# Reading a nanobody interface with a DUF427 protein

The starting design is a 124-residue nanobody that rests its CDR2 and CDR3 loops against loops and strands of a DUF427 domain-containing protein from Goekera deserti.

Target sequence: MTTARWNGTVIAESDDIVTVEGNAYFPRESVVGDVLRPSATTSHCPWKGEASYFSLEVDGKTNTDAVWTYDAPKDAAAEITGRLAFWKGVEVS

Starting binder sequence: QVQLVESGGGLVQPGGSLRLSCAASGFTFSNYVMAWFRQAPGKEREGVSWLRSGRDFTTYVDSVKDRFTISRHNANNTVYLQMNMLKPEDTAIYYCAAYPNGPFTEDPEFYDYWGQGTQVTVSS

Backbone model:
Amino acid sequence: MTTARWNGTVIAESDDIVTVEGNAYFPRESVVGDVLRPSATTSHCPWKGEASYFSLEVDGKTNTDAVWTYDAPKDAAAEITGRLAFWKGVEVS
Amino acid sequence: QVQLVESGGGLVQPGGSLRLSCAASGFTFSNYVMAWFRQAPGKEREGVSWLRSGRDFTTYVDSVKDRFTISRHNANNTVYLQMNMLKPEDTAIYYCAAYPNGPFTEDPEFYDYWGQGTQVTVSS
């Protein structure tokens, strides 16, 4: 069981984790509650393709772009399609 | 307070090797993305190789894969780029860059810290 926690609040939890480049990728459905907010931020990885971002909103506090995902990755990264990874102070354990 | 300082550039013949160093100070290496970028004359700065500090994870662009190796030395907070089988198209200023814990990205605007650059010239 792997858990993502921000400011003491569990935001995702799953036994179904894919680890790539040291980042745990959670199933989208493993998110606890309605905490994701849309973001226009994108980034590019040379072998995974384009990442999209969400912000987190928990108890009235916002963590901008704290979540990334590859919704249409390049073939080599197909196993993480649509999964969520966390950064910016989100603790994964 | 954070500083990145590159060294090890120079003139080399095609097929030769160079090792670049990036000495980092002012932050802990845990949870940083360390990257090498390069900029050829008249071109935009492009990503070359990435390392997640504190871990064994590395990635390369296809054009340098199997020729370049990124590594780190924990005791002195230094990241290296070993460049073998150098080609004229590898000629560029090479920059070391870093940003906290995120995805590997070729987008320069994600990187908080940059070194001054070191020139690599591959010419017969």

Numbering runs sequentially along each chain, without an antibody scheme. All structures and binding effects here are computed predictions, not experimental findings.

In the binder's CDR2, W50 and T59 lie against target P46 and W47, while R52 and F57 address target E21, G22 and N23. In CDR3, binder T105, E106 and D107 hydrogen-bond to the backbone of target H44. Around them, binder Y99, P103 and F110 meet the target's aromatic W87, W68 and Y53, respectively.

Each mutant is made from, and compared with, the parent sequence, meaning the best design so far.

## F104L

Will F104L let the binder engage the target more strongly? Yes, it is predicted to bind more strongly.

In CDR3, F104 leans against target E21, whereas the smaller leucine settles against target C45 and P46. Binder R52 gains a salt bridge with target E21, and binder R55 and P103 gain contact with target G22 and Y53, respectively. Leucine may fit this nonpolar patch better while leaving the glutamate to a charged partner. F104L is carried forward.

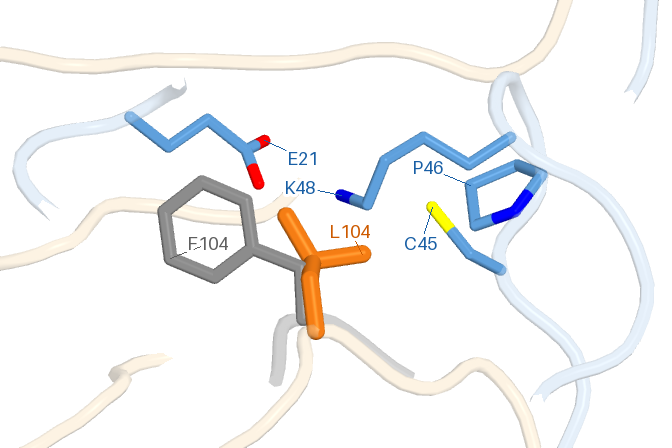
F104L, with the old side chain in gray, the new one in orange, and target E21, C45, P46 and K48 in blue. Dashes in these pictures mark polar contacts in a single prediction; the description keeps to bonds found in a majority of the models.

## T105P

What happens to binding when the binder carries T105P? Binding is predicted to deteriorate.

T105 in CDR3 hydrogen-bonds to the backbone of target H44, but proline only grazes target S43 and H44. Despite some new contacts nearby, binder D107 loses its bond to the same backbone, and binder L104 leaves target C45. Proline's constrained ring plausibly distorts the loop. The parent sequence keeps threonine.

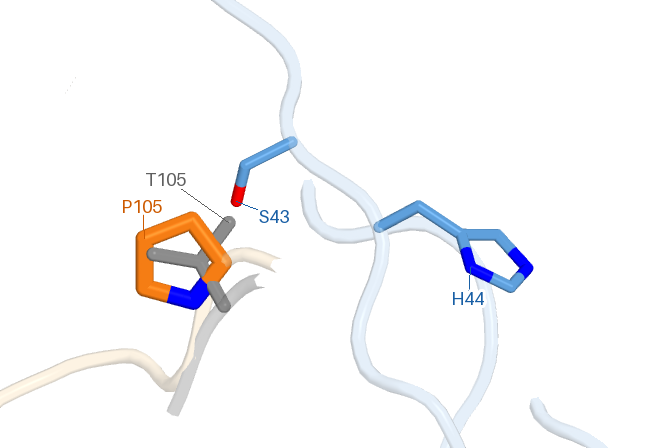
T105P beside target S43 and H44.

## F57D

What's the likely effect of F57D? Likely no real change in predicted binding.

The F57 ring in CDR2 rests on target E21 and G22, which aspartate hardly reaches. Giving up that contact and introducing a negative charge costs little, suggesting that this position contributes little. The change is not kept.

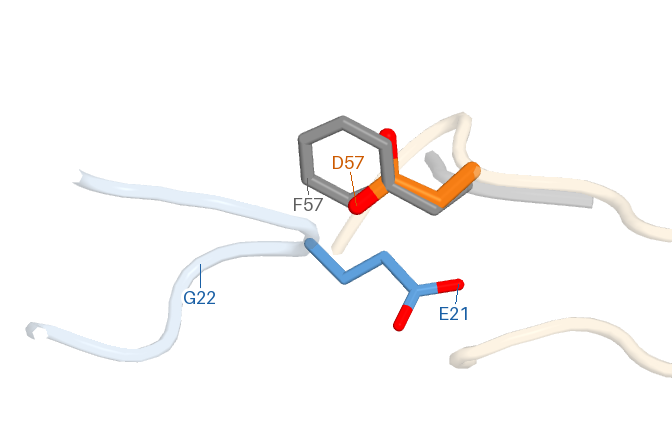
F57D with target E21 and G22.

## E106K

Suppose E106K were introduced into the binder. What would happen to its binding? It would be expected to improve.

Both residues at this CDR3 position make a backbone-to-backbone hydrogen bond with target H44 and lie along target H44 and P46. Binder D107 additionally comes to rest against target H44. Lysine's long hydrocarbon stem preserves the packing, and its charge may suit a target that is acidic overall, though no new salt bridge supports that idea. E106K joins F104L in the parent sequence.

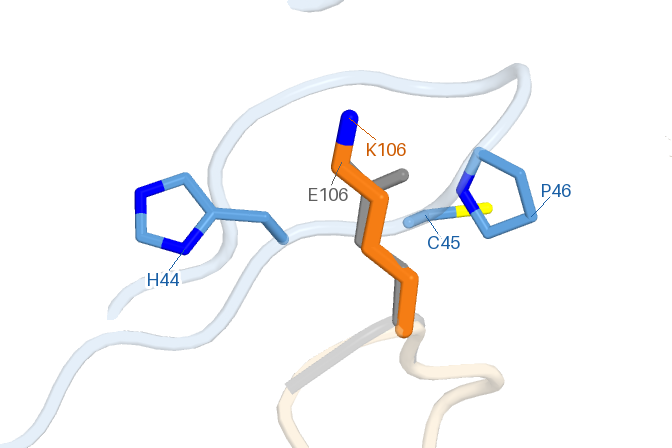
E106K alongside target H44, C45 and P46.

## T105Q

Is T105Q a neutral change as far as binding goes? No, it is predicted to be strongly detrimental.

Threonine bonds to the backbone of target H44, whereas the glutamine mutant cannot be placed reliably on the target. Glutamine can form hydrogen bonds too, so its greater length and flexibility may be the problem in this stretch of CDR3. The change is dropped.

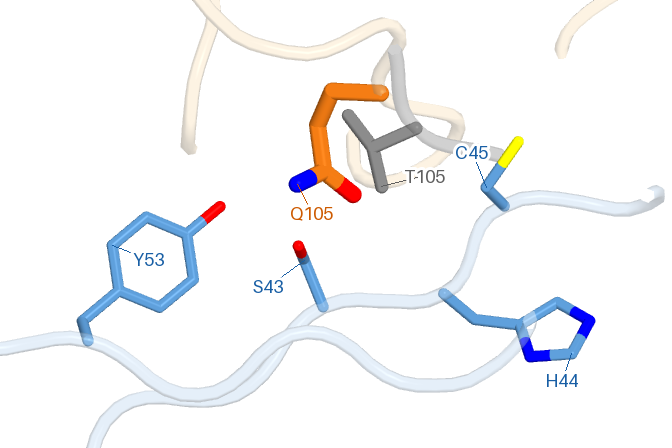
T105Q near target S43, H44, C45 and Y53.

## F57M

Will F57M give the binder a stronger hold on the target? No, the modelled hold is about as strong.

In the current parent sequence, F57 touches target E21, and methionine does the same. Together with the aspartate result, this suggests a tolerant CDR2 position with no need for an aromatic ring. Phenylalanine stays.

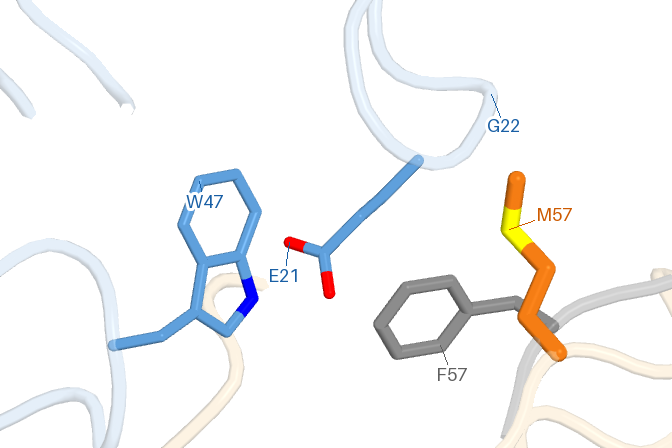
F57M with target E21, G22 and W47.

## D107Y

How does binding respond when the binder carries D107Y? Predicted binding deteriorates sharply.

D107 in CDR3 hydrogen-bonds to both the backbone and the side chain of target H44. Tyrosine still lies against target S43 and H44 but makes neither bond. Binder K106 also loses contact with target P46, and binder R55 loses its bond to the backbone of target E21. A bulky ring seems a poor substitute for a short, well-placed hydrogen-bond acceptor, and the parent sequence stands.

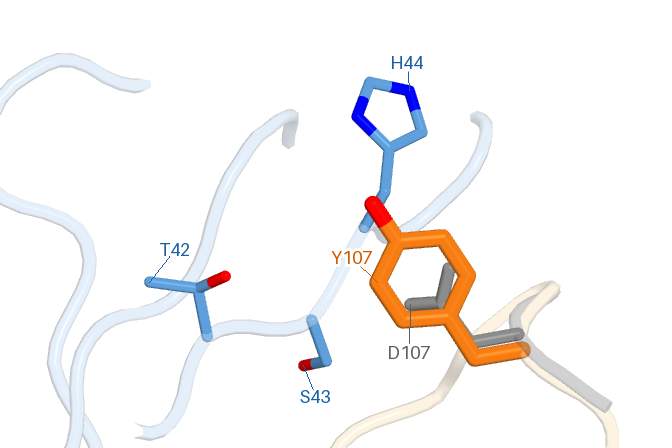
D107Y next to target T42, S43 and H44.

## F110L

What effect is F110L likely to have? A loss in binding is predicted.

Late in CDR3, F110 spans target S43 and Y53. Leucine keeps the serine contact but not the tyrosine one. Both side chains are hydrophobic, so the loss probably reflects leucine's shorter reach and lack of a flat face. The change is set aside.

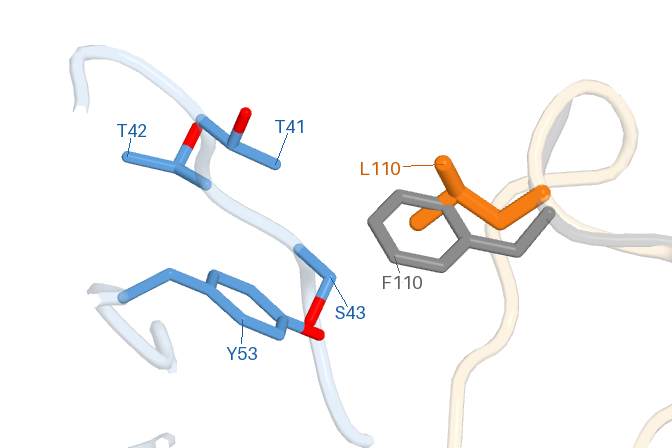
F110L with target T41, T42, S43 and Y53.

## P103L

Suppose the binder carried P103L. What would become of its binding? It would be expected to weaken greatly.

P103 in CDR3 nestles among target Y53, W68 and W87, and with leucine no dependable bound arrangement emerges. Proline's compact ring sits well against aromatic faces and also restrains the backbone, so leucine may sacrifice both fit and loop shape. Proline is retained.

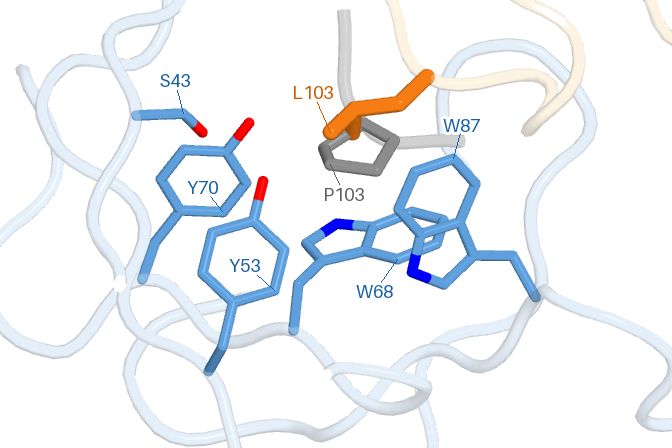
The P103L mutant laid onto the parent's pose, with target S43, Y53, W68, Y70 and W87.

## L104F

Is L104F neutral for binding? No, it is computed to be highly detrimental.

L104 rests against target C45 and P46, and restoring the original phenylalanine leaves the binder's placement uncertain. This mutant differs from the starting design only by E106K, so the lysine apparently cannot make up for losing leucine. The parent sequence keeps L104.

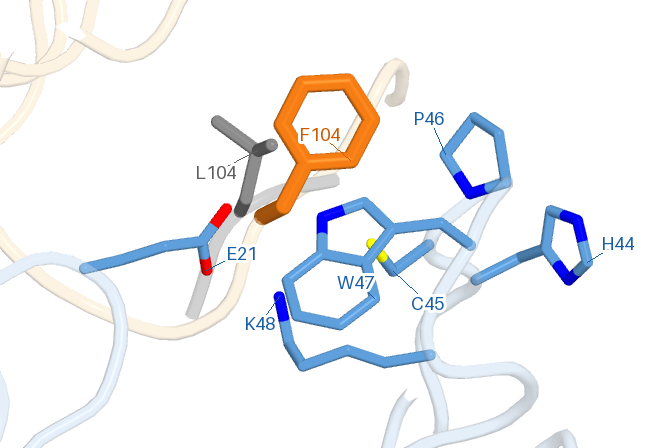
L104F among target E21, H44, C45, P46, W47 and K48.

## G102E

Will G102E make the binder engage the target more strongly? No, far less strongly, according to the prediction.

G102 in CDR3 only skims target N23, W68 and W87, yet the glutamate mutant finds no convincing position on the target. Glycine may matter because it takes up little room or permits an unusual backbone turn. Sparse contact does not mean that a position is free to change. Glycine stays.

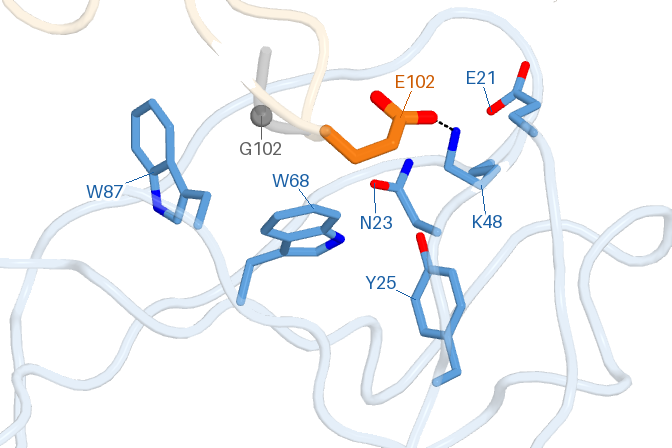
G102E with target E21, N23, Y25, K48, W68 and W87.

## F110Y

What happens to binding with F110Y in the binder? It is expected to deteriorate.

Tyrosine keeps the contact with target S43 and adds a hydrogen bond to the backbone of target T42. However, it no longer meets target Y53, and binder Y99 loses contact with target W87. Accommodating the hydroxyl may shift CDR3 enough to cost more than the new bond returns. The change is not adopted.

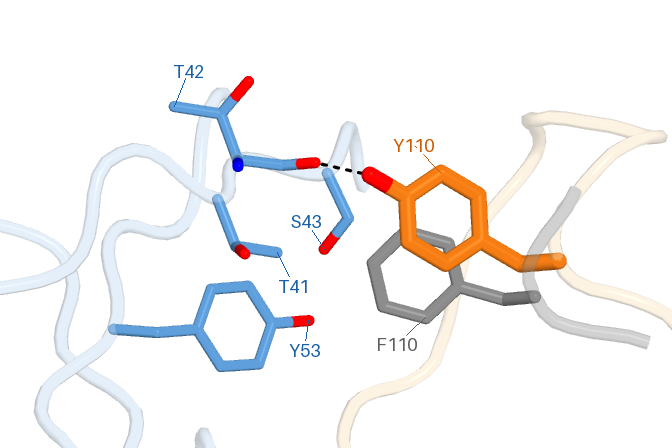
F110Y beside target T41, T42, S43 and Y53.

## K106L

What's the likely effect of K106L? Likely a large loss in modelled binding.

K106 lies along target H44 and P46 and pairs its backbone with that of H44. Leucine loses the bond and scarcely meets either residue. CDR2 shifts too: binder R52 trades its salt bridge with target E21 for other contacts, and binder R55 loses contacts with target E21 and G22. Since glutamate and lysine both support the backbone pairing, an extended side chain with a polar tip may fit better than a branched, hydrophobic one. Lysine remains.

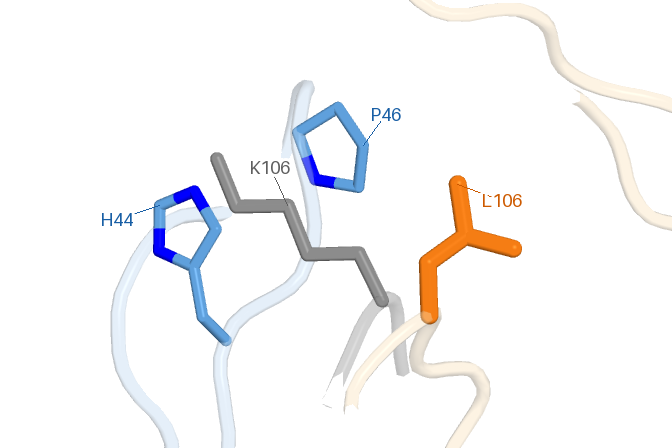
K106L with target H44 and P46.

## L104W

Suppose L104W were introduced. How would binding fare? It is predicted to weaken severely.

Leucine's contacts with target C45 and P46 give way to a complex too uncertain to interpret. Both tryptophan and phenylalanine do much worse than leucine in this background, which suggests that the site suits a medium aliphatic side chain and has little room for a ring. The parent sequence is unchanged.

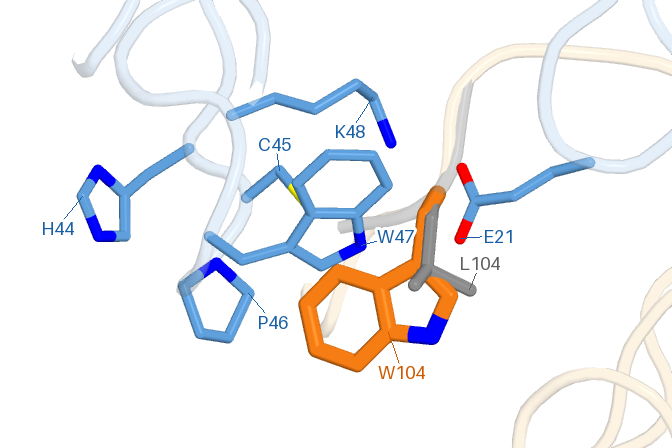
L104W near target E21, H44, C45, P46, W47 and K48.

## G102V

Is G102V a neutral change for binding? No, it is modelled as very detrimental.

Where glycine sits lightly beside target N23, W68 and W87, valine leaves the binder without a trustworthy docking position. A charged residue and a hydrophobic one have now fared similarly here, pointing to crowding or backbone geometry more than to charge. The change is discarded.

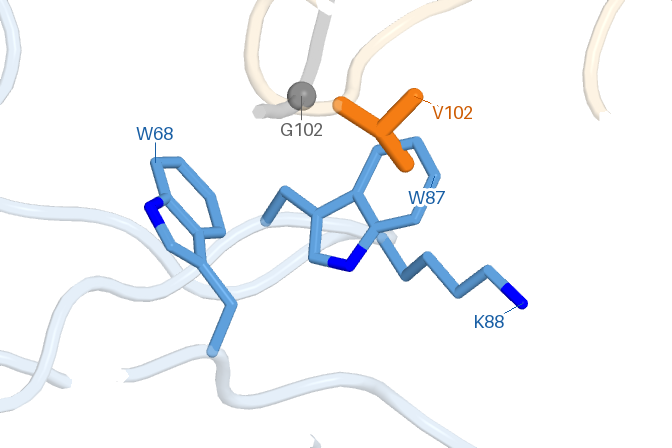
The G102V mutant laid onto the parent's pose, with target W68, W87 and K88.

## R55V

Will R55V let the binder grip the target more strongly? No, it is predicted to bind about as strongly.

R55 in CDR2 hydrogen-bonds to target N23 and the backbone of target E21, and it touches target G22. Valine simply rests against target E21. The lost bonds seem to be worth little overall, perhaps because water competes for them and arginine is costly to immobilize. The parent sequence keeps arginine.

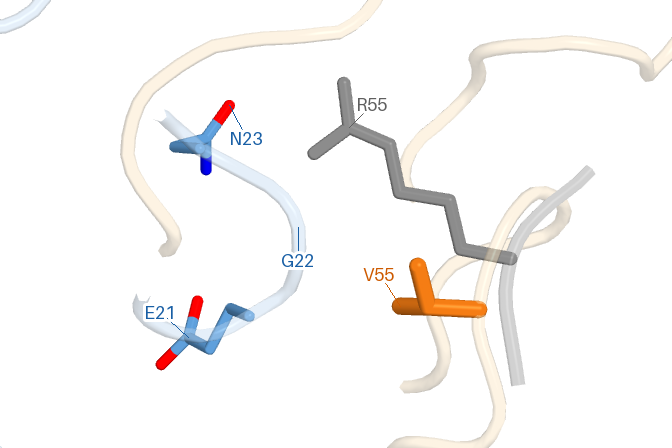
R55V alongside target E21, G22 and N23.

## T105I

What happens to binding when the binder carries T105I? Binding is predicted to improve.

Isoleucine gives up threonine's hydrogen bond to the backbone of target H44 and instead sits against target S43. The backbone of binder G102 gains a hydrogen bond to target N23, while binder F110 exchanges its contact with target Y53 for one with target T41. Like threonine, and unlike proline or glutamine, isoleucine branches at its beta carbon, so that shape may matter more than the hydroxyl. T105I is carried forward.

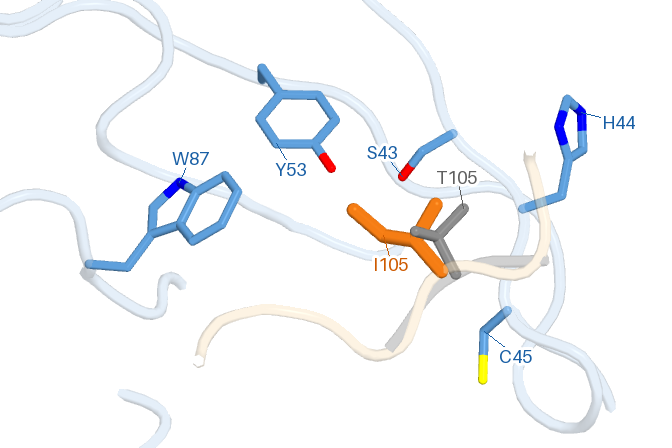
T105I with target S43, H44, C45, Y53 and W87.

## F104L/T105I/E106K

The best design overall carries F104L/T105I/E106K, all in CDR3. It is predicted to bind far better than the starting design, and its interface is modelled with confidence.

Final binder sequence: QVQLVESGGGLVQPGGSLRLSCAASGFTFSNYVMAWFRQAPGKEREGVSWLRSGRDFTTYVDSVKDRFTISRHNANNTVYLQMNMLKPEDTAIYYCAAYPNGPLIKDPEFYDYWGQGTQVTVSS

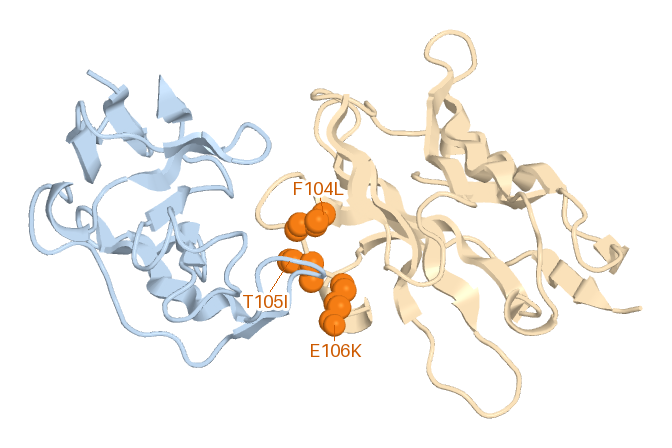
The whole final complex, with the target in pale blue, the binder in pale orange and the F104L/T105I/E106K side chains as orange spheres.

## What this target wants from a binder

The predictions favor an interface carried by CDR3 and centered on target S43 through P46. Binder position 106 pairs its backbone with target H44 and does best with lysine among the residues tried, while binder D107 supplies short-range hydrogen bonds to the same histidine. Binder position 104 favors leucine against target C45 and P46, and position 105 favors a beta-branched residue, especially isoleucine.

Nearby, the predictions favor keeping glycine at binder position 102, proline at 103 among target Y53, W68 and W87, and phenylalanine at 110 beside target S43. In CDR2, binder R52 forms a salt bridge with target E21, though no mutant tests it directly. Binder positions 55 and 57 tolerate the replacements tried.

The binder changes to avoid, on these predictions, are added side chains at 102, aromatic rings at 104 or 107, proline or glutamine at 105, leucine at 103, 106 or 110, and tyrosine at 110.